# Notebook: a three-helix minibinder against a DUF1643 domain protein

## The surface being covered

The target was a DUF1643 domain-containing protein from Levilactobacillus. The binder, an 81-residue minibinder, covered a mixed surface. At one end lay an acidic loop (target D47, E48, E50) beside target Y49. In the middle, target strand residues D13, N15 and R16 ran into the exposed loop residues M17 and N18. At the other end, target V78 and T80 sat near a helix carrying K85, Y86 and E89. Helices 1 and 3 of the binder made nearly all the contacts. All structures and all changes in binding described here were computed, not measured.

Target sequence: MIKSYPENYKVTDINRMNCRYSLEISAVDSDKEQDLIVLMENPSVGDEYEMDSTIQRLVDHVAKNYKKMIIVNVTPVVATSDLDKYIHEINEQKSKNVKVVKSIIDNASDEAELLVATGDLSNVKGSDELCKALQSSYVELMDMIGNTSLYDNMHVISLVGNENKKYGGHPLRKDTDCLDNLTDVTKVEHDAAWHLKEIKA

Starting binder sequence: SPITDAERRHLQRRVAFGRDELEELKALPAVTQSQLDQVQDGIDEIEKQVAEAKENRDDLDDAIHALGNLMDSLEEAARNQ

Backbone model:
């Protein structure tokens, strides 16, 4: 389902022909001061002009709590079909994506927060090679993030994956309660793959 | 499956971003006019195919990626000279 953005949001992006590095959704007249960075797997069909179902759920349930919501991706590579065809591009874009996201973090509000919403990267639609490329991109990006203040303010909608390979769940869920009450998480200690675990209150 | 209006708009926006990238390539002295003409012709062909498409076509996505990769390669080569 495609919808226009509510008029109280201004939306901008950083794009190239094959890539979208960010989608920034800013509240026009908000009294909020904090930014949220949302990490997705790869760019969805929704863009700066119109929302898809994924963006709509984030706008409806999450964006209202922040000054800006800035969607970034494990890979910036855009595909309307099988991402598996573009593994070479995913690997080529890895370093540039890290640099762009770092710049976004450096320019974000003090005490900005991170929502990890990649979905289960251990079970990606496609080849094992694609899965490994996305996991490699994720680790490189999260290694950088772990050296920023975002590390102390990480959230997920829910944890997904098996007992030992937990990631942040994707925004498209049947149950919206998790979107209204995000879960605080941290990196599993000594886990080079950057699996996540819940921080118990 | 039939191409949706949203899918067509998405592809048209990717073409527009490609035209912006072509303008950036024109500023690189090492990129030849023949290379610029090749990129321009490719963008124009993809734009036409997107406008005419009736189905959601994987080969349109493939063509867009091939052209984007060509522009990336031209930029990299030009900056390394």
């Amino acid at each position: 389902m495609i919808k226009s953005y509510p008029e109280n949001y201004k939306v901008t992006d950083i794009n190239r022909m094959n890539c979208r590095y960010s989608l920034e959704i800013s509240a026009v007249d908000s009294d909020k001061e904090q930014d949220l960075i949302v990490l997705m797997e790869n760019p969805s069909v929704g863009d700066e002009y119109e929302m898809d179902s994924t963006i709509q759920r984030l706008v409806d349930h999450v964006a209202k709590n922040y000054k800006k919501m800035i969607i970034v991706n494990v890979t910036p590579v855009v595909a309307t079909s099988d991402l598996d065809k573009y593994i070479h591009e995913i690997n080529e874009q890895k370093s540039k994506n890290v640099k762009v996201v770092k710049s976004i973090i450096d320019n974000a509000s003090d005490e900005a927060e991170l929502l990890v919403a990649t979905g289960d990267l251990s079970n990606v639609k496609g080849s094992d090679e694609l899965c490994k490329a996305l996991q490699s991109s994720y680790v490189e990006l999260m290694d950088m993030i772990g050296n920023t203040s975002l590390y102390d303010n990480m959230h997920v909608i829910s944890l997904v994956g098996n007992e030992n390979k937990k990631y942040g769940g994707h925004p498209l869920r049947k149950d919206t309660d998790c979107l209204d009450n995000l879960t605080d998480v941290t990196k599993v200690e000594h886990d080079a793959a950057w699996h996540l675990k819940e921080i118990k209150a | 499956s039939p191409i949706t209006d949203a899918e067509r708009r998405h592809l048209q926006r990717r073409v527009a971003f490609g035209r912006d990238e072509l303008e950036e390539l024109k500023a690189l002295p090492a990129v030849t006019q023949s290379q610029l003409d090749q990129v321009q012709d490719g963008i124009d062909e993809i734009e036409k195919q997107v406008a005419e498409a009736k189905e959601n076509r994987d080969d349109l996505d493939d063509a867009i990626h091939a052209l984007g990769n060509l522009m990336d390669s031209l930029e990299e080569a030009a900056r390394n000279q």

The starting design was the first incumbent, and each mutant was compared with the incumbent of its moment.

## Helix 1 over N15, R16 and M17

The first mutant combined R14F and F17Y, both on helix 1. R14 had hydrogen-bonded to the backbone of target M17 and packed on target V78; F17 had packed on target N15 and R16. Carrying R14F and F17Y, the binder formed a predicted interaction weaker than the incumbent's, which stayed in place. Y17 gained hydrogen bonds to target D13, N15 and E48, while F14 packed on target M17 and V78. Phenylalanine cannot replace arginine's hydrogen bond, which may have been the cost.

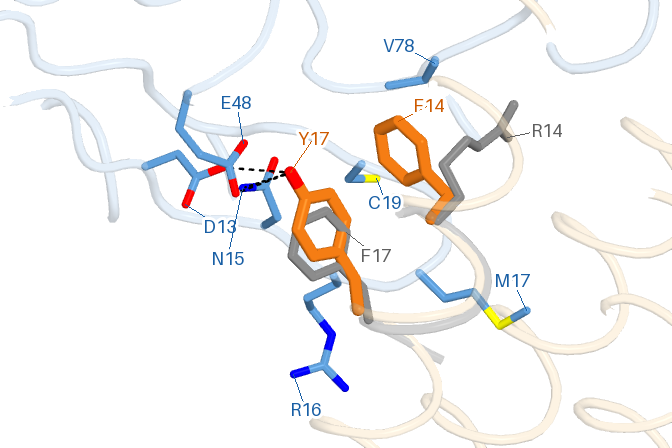
Close-up of R14F and F17Y, with the old side chains gray, the new ones orange and target residues including N15, M17, E48 and V78 blue. The close-ups each come from a single predicted structure, whose polar contacts are dashed; a bond that most other predictions lack is treated as absent in the text.

The next mutant carried R9I, F17M and L67T. In the incumbent, R9 paired with target E50, F17 packed on target N15 and R16, and L67 on helix 3 packed on target M17. The effect of the trio on binding was predicted to be detrimental, and the incumbent stayed. M17 and T67 of the binder kept their predecessors' packing, but I9 had no lasting contact. An uncharged isoleucine cannot pair with target E50, a plausible part of the loss.

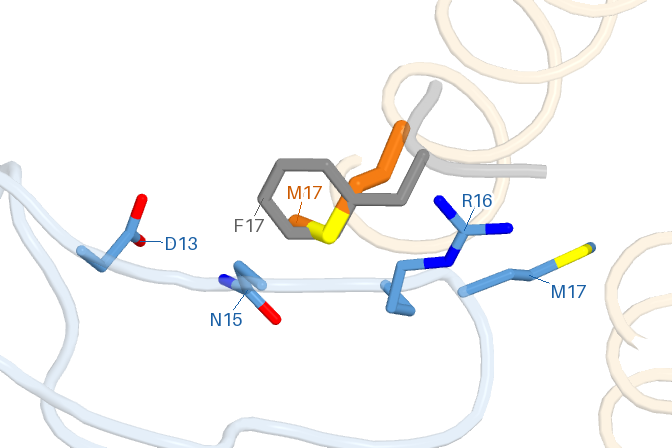
Close-up of F17M near target D13, N15, R16 and M17.

R14L, F17N and G68W came next. R14 and F17 had the contacts already described; G68, on helix 3, only grazed target M17 and N18. What was modeled in this case appeared to impair binding to the target severely, so the incumbent was kept. The prediction did not settle on a believable placement for any of the three new residues, so contacts cannot explain the result.

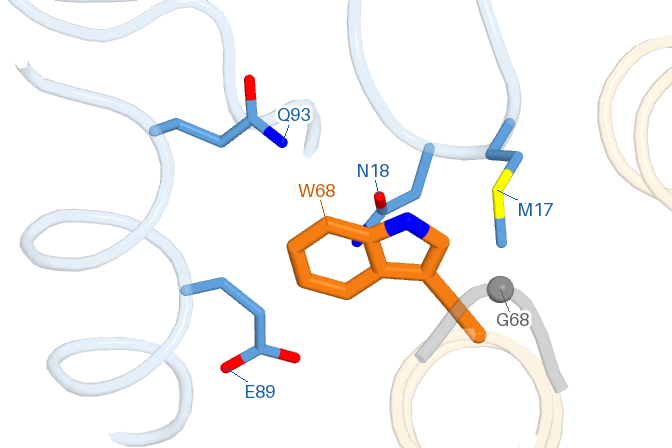
Close-up of G68W near target M17, N18, E89 and Q93.

Another mutant paired R13Y with E24W. R13 had formed salt bridges with target D47 and E50 and packed on target Y49, while E24, further along helix 1, had paired with target R16. Predicted target engagement was greatly reduced relative to the incumbent, which remained. No dependable pose emerged. Both substitutions removed a charge that had faced its opposite, which may have contributed.

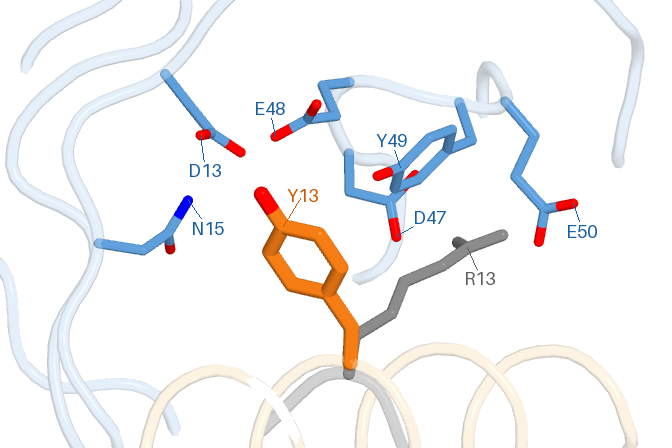
Close-up of R13Y, laid onto the earlier design's pose, near target D47, E48, Y49 and E50.

## Helix 3 over M17, Y86 and E89

G18V, I46Y and D61Q were tried together. G18 on helix 1 and I46 on helix 2 had been only marginally close to target M17; D61 on helix 3 had hydrogen-bonded to target Y86 and packed on it. With the incumbent as the baseline, the trio lowered predicted affinity by a large margin and was dropped. V18 packed on target M17, Y46 found no stable contact, and Q61 kept only the packing on target Y86. The binder's E24 also lost its salt bridge with target R16, and L67 its packing on target M17. Those losses may matter more than the small gain at V18.

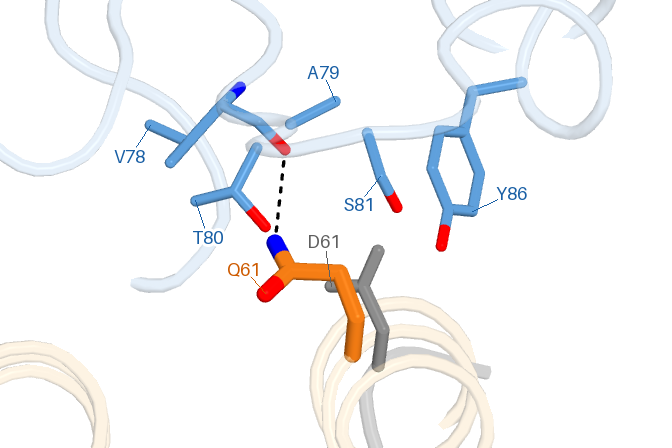
Close-up of D61Q near target V78, A79, T80, S81 and Y86.

H65W and G68N followed, both on helix 3. H65 had packed on target N18, Y86 and E89, with hydrogen bonds to E89 and to the backbone of V78; G68 had little contact. H65W with G68N, compared with the incumbent, was predicted to reduce affinity for the target greatly, and the incumbent held. Neither new residue was placed with confidence, so the cause stays open; tryptophan's size at a crowded position is one possibility.

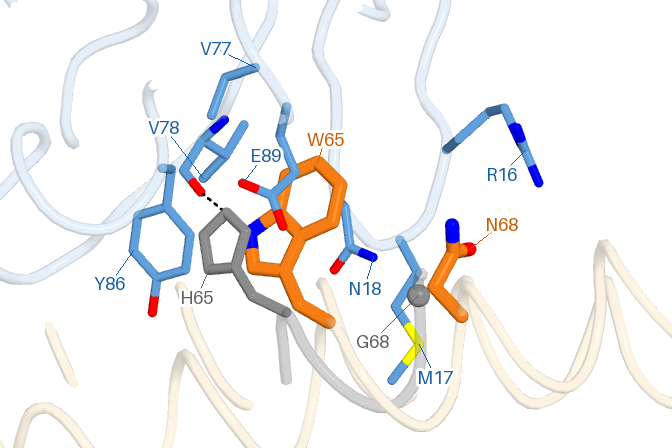
Close-up of H65W and G68N near target M17, N18, V78, Y86 and E89.

## Helix 1 from the acidic loop to V78

H10M, E21W and I64S were combined. H10 had packed on target T80, E21 had packed on target R16 and hydrogen-bonded to the backbone of M17, and I64 on helix 3 had packed on target M17. Carrying these substitutions, the binder formed an interaction predicted to be weaker than the incumbent's, and was set aside. M10 moved onto target V45 and V78, W21 packed on target R16 and M17, and S64 hydrogen-bonded to target N18. Small, polar serine gave up the nonpolar contact with target M17, and the binder's M71 lost its own contact there, a likely weakness.

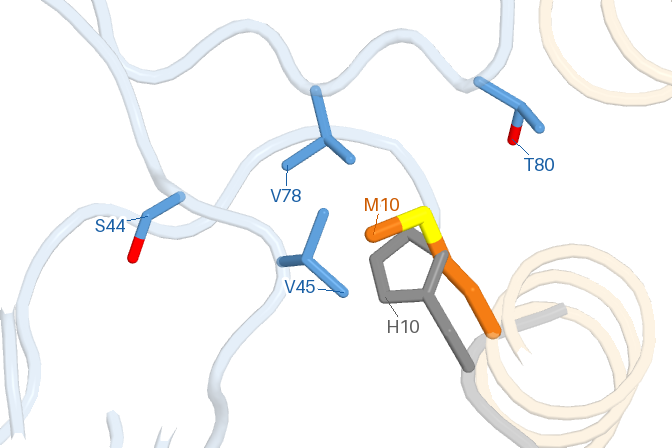
Close-up of H10M near target S44, V45, V78 and T80.

R13D, R14Y and D58E changed two helix 1 arginines and one helix 3 residue. R13 had paired with target D47 and E50, R14 had bonded to the backbone of M17, and D58 had sat at the fringe of target S81 and K85. The effect on binding was predicted to be strongly detrimental, leaving the incumbent in place. The model offered no reliable pose, but R13D would set an acid among the target's acids, where repulsion is expected.

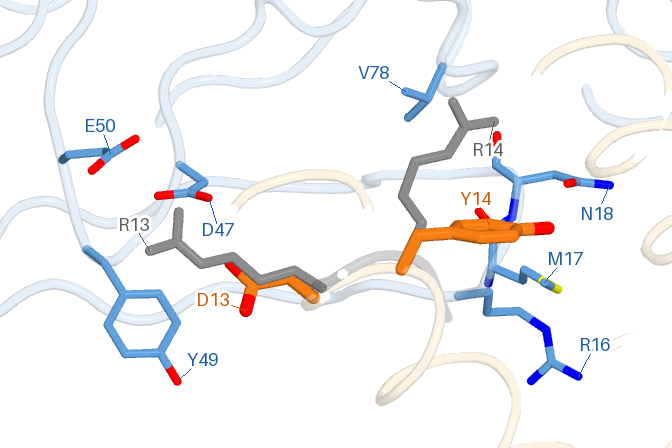
Close-up of R13D and R14Y, laid onto the earlier design's pose, near target M17, D47, Y49, E50 and V78.

The next mutant held R13H, L67F and E75R. R13 had its salt bridges to target D47 and E50, L67 packed on target M17, and E75 on helix 3 paired with target R16. What was modeled appeared to leave binding about unaffected, so the incumbent was retained. H13 still hydrogen-bonded to target D47 and packed on Y49. F67 barely reached target M17, and R75 sat near the like-charged R16. New contacts from the binder's I43 to target M17 and D61 to target T80 may have offset the losses.

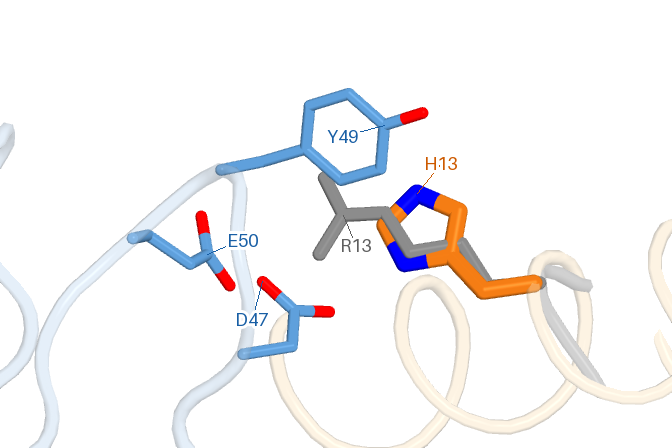
Close-up of R13H near target D47, Y49 and E50.

F17Y returned, this time with E21Q. F17 had packed on target N15 and R16; E21 had packed on R16 and bonded to the backbone of M17. Predicted target engagement was improved relative to the incumbent, and this mutant became the new incumbent. Y17 packed on target N15 and hydrogen-bonded to E48, while Q21 kept both of its predecessor's contacts. Tyrosine's hydroxyl offers a polar contact that phenylalanine lacks, though the two substitutions were not separated.

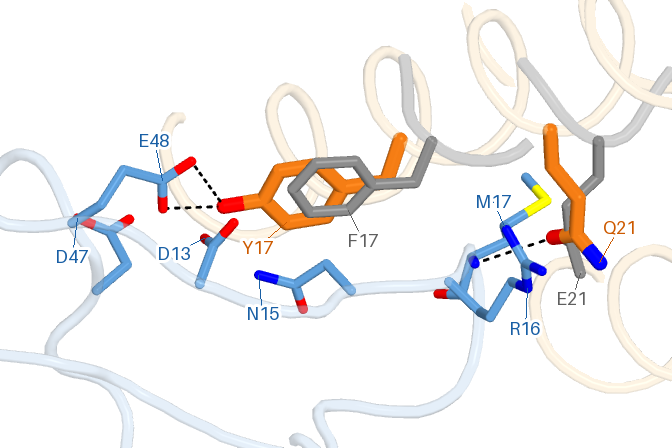
Close-up of F17Y and E21Q near target D13, N15, R16, M17 and E48.

## The edge along T80, Y86 and K85

Building on that incumbent, Y17R, D58N and D61E were introduced. Y17 had touched target N15 and E48, D58 was peripheral, and D61 had contacted target T80 and Y86. With the incumbent as the baseline, the trio raised predicted affinity and was carried forward. R17 formed salt bridges with target D13 and E48, N58 stayed peripheral, and E61 packed on target A79 and T80 and hydrogen-bonded to T80 and S81. Opposite charges at position 17 may have helped, but the credit is shared.

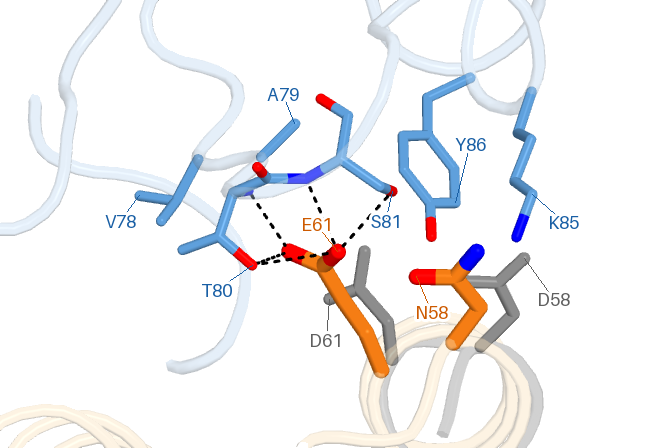
Close-up of D58N and D61E near target A79, T80, S81, K85 and Y86.

G18Y and I64F were tested on the new incumbent. G18 had sat lightly against target M17, and I64 had packed on it. The pair, compared with the incumbent, was predicted to reduce affinity for the target greatly, and was rejected. Y18 packed on target M17 and hydrogen-bonded to N18, but F64 barely met N18. Contacts elsewhere vanished: H10 with target T80, R13's packing on D47, and R14 with the backbone of M17. Added bulk may have shifted the helices.

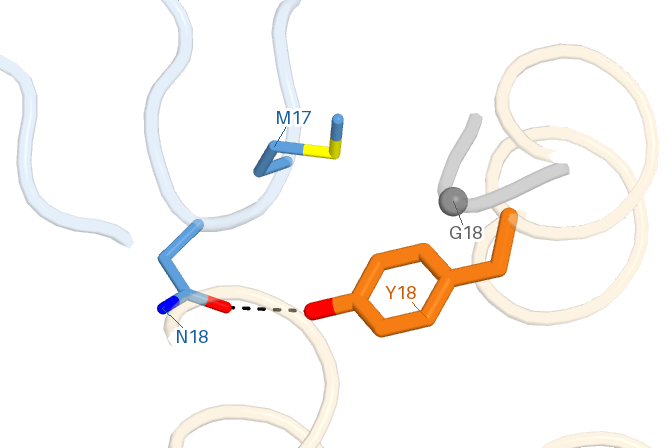
Close-up of G18Y near target M17 and N18.

R17Y, E61L and D72N were then combined. R17 had paired with target D13 and E48, E61 had bonded to target T80 and S81, and D72 on helix 3 had paired with target R16. Carrying them, the binder formed a predicted interaction stronger than the incumbent's, and became the new incumbent. Y17 packed on target N15 and E48 and hydrogen-bonded to E48, L61 packed on target Y86, and N72 hydrogen-bonded to N18. Several charge contacts were given up, so the contact list alone does not explain the gain; L61's nonpolar fit against Y86 may be part of it.

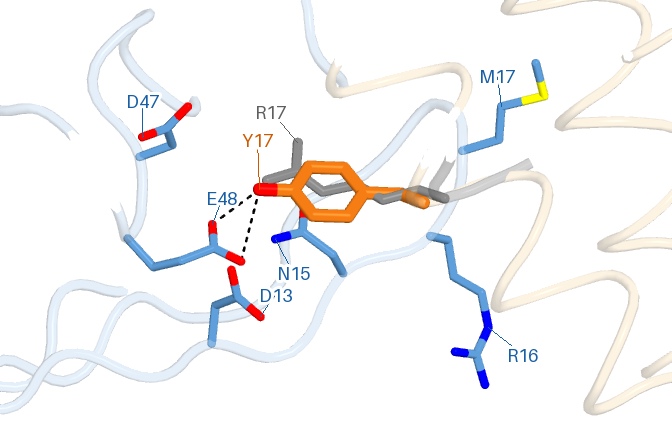
Close-up of R17Y near target D13, N15, R16 and E48.

## The patch around N18 and E89

H65N, N69L and E75L altered three helix 3 positions. H65 and N69 had each hydrogen-bonded to target N18 and E89, and E75 had paired with target R16. The effect on binding was predicted to be strongly detrimental, and the incumbent stayed. N65 packed on target N18 and Y86 without hydrogen bonds, L69 only packed on E89, and L75 barely met R16. Leucine can supply neither hydrogen bonds nor charge, a probable share of the loss.

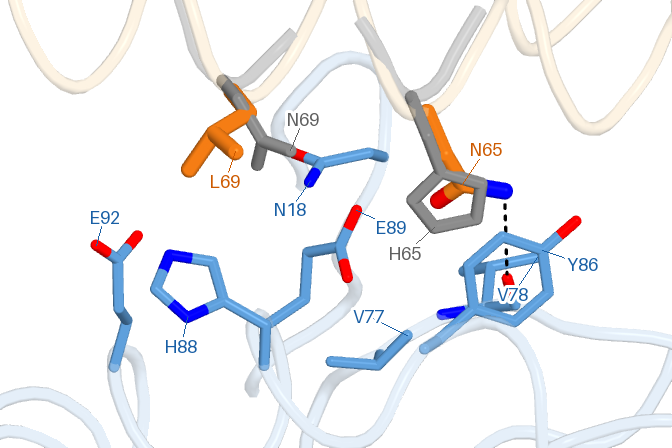
Close-up of H65N and N69L near target N18, V78, Y86 and E89.

R14N, D62Y and N69Q came next. R14 had hydrogen-bonded to target N15 and the backbones of R16 and M17, D62 on helix 3 had paired with target K85 and bonded to Y86, and N69 had bonded to target N18 and E89. What was modeled appeared to impair binding, and the incumbent was kept. N14 held only the backbone of target M17, Y62 packed on Y86, and Q69 packed on E89. Uncharged tyrosine cannot replace the salt bridge to target K85, which may have counted.

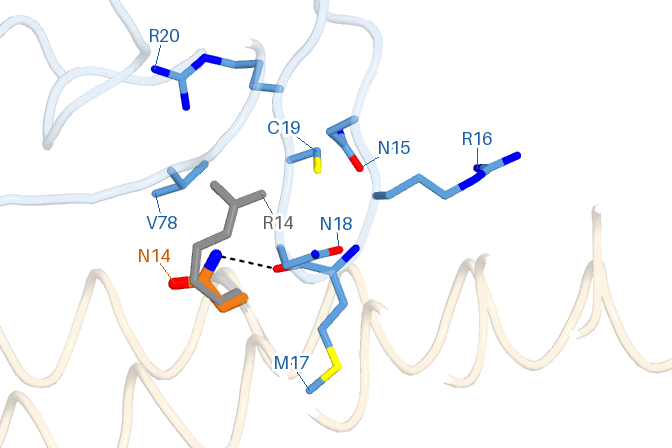
Close-up of R14N near target N15, R16, M17 and V78.

E24Y, L61R and L67F were also joined. E24 had paired with target R16, L61 had packed on target Y86, and L67 on target M17. Predicted target engagement was comparable to the incumbent's, which was therefore retained. Y24 and F67 barely touched their old partners, while R61 formed a salt bridge with target D82. That new charge pair may have balanced what was lost.

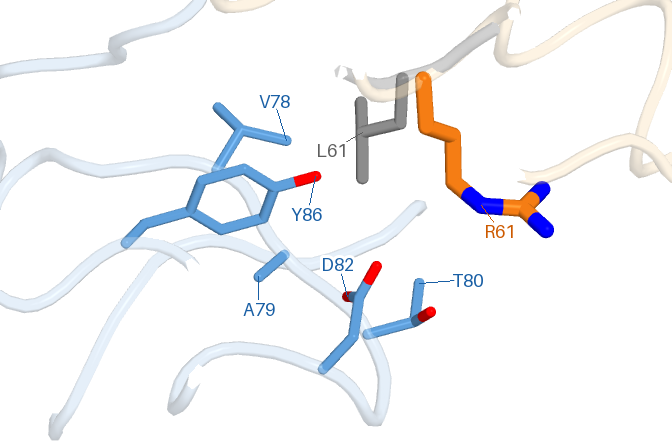
Close-up of L61R near target V78, A79, T80, D82 and Y86.

I64F, G68V and N69W were placed together on helix 3. I64 had packed on target M17, G68 had been marginal, and N69 had hydrogen-bonded to target N18 and E89. With the incumbent as the baseline, the trio lowered predicted affinity by a large margin and was not kept. F64 and V68 packed on target M17, but W69 turned to target H88. Tryptophan could not keep N69's two hydrogen bonds, a likely cost.

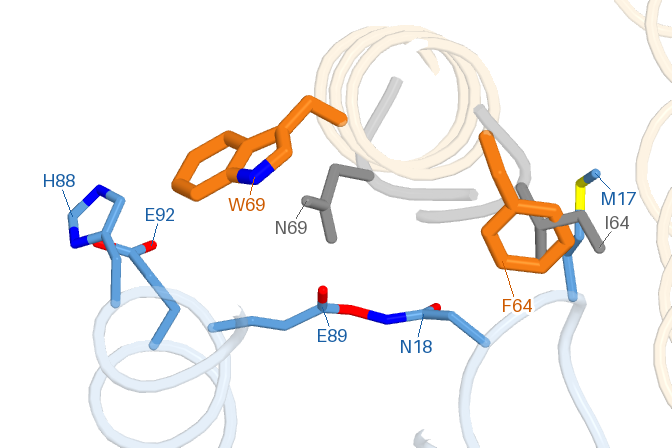
Close-up of I64F and N69W near target M17, N18, H88 and E89.

The best design overall was thus the R17Y, E61L, D72N mutant. Relative to the start it carried F17Y, E21Q, D58N, D61L and D72N, and it was predicted to bind far better.

Final binder sequence: SPITDAERRHLQRRVAYGRDQLEELKALPAVTQSQLDQVQDGIDEIEKQVAEAKENRNDLLDAIHALGNLMNSLEEAARNQ

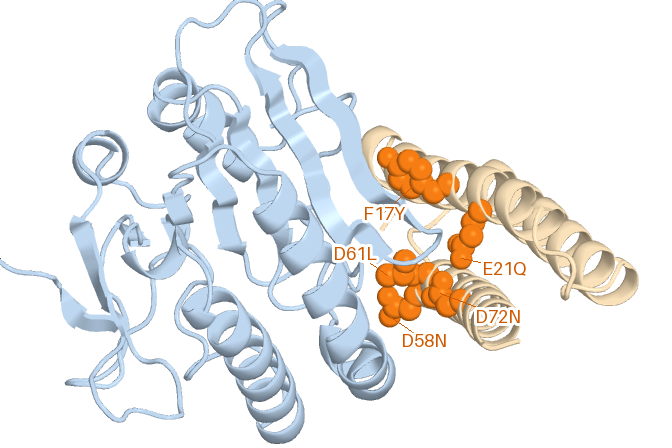
The whole final complex, with the target pale blue, the binder pale orange and the side chains that differ from the start as orange spheres.

## What this target wants from a binder

The predictions favored helix 1 keeping a basic or polar residue at 13, opposite target D47 and Y49: histidine was tolerated, while tyrosine and aspartate appeared in heavy losses. They favored arginine at 14, since every mutant replacing it fell behind, though never alone. At 17, tyrosine and arginine both appeared in gains, each reaching target E48; tyrosine also appeared in a loss beside R14F.

On helix 3, the predictions favored isoleucine at 64 against target M17, histidine at 65 and asparagine at 69 for target N18 and E89, and aspartate at 62 for target K85. Position 61 was adaptable: glutamate, then leucine, came with gains, and arginine held level, but glutamine came with a heavy loss. Glycine at 18 and 68 was best left alone, as each replacement came with a large loss.

Pairing with target R16 was less strict. Mutants with E75R or E24Y held level, although E75L and E24W sat in much weaker ones. Because substitutions were always made in groups, these remain predicted tendencies, not proven rules for single residues.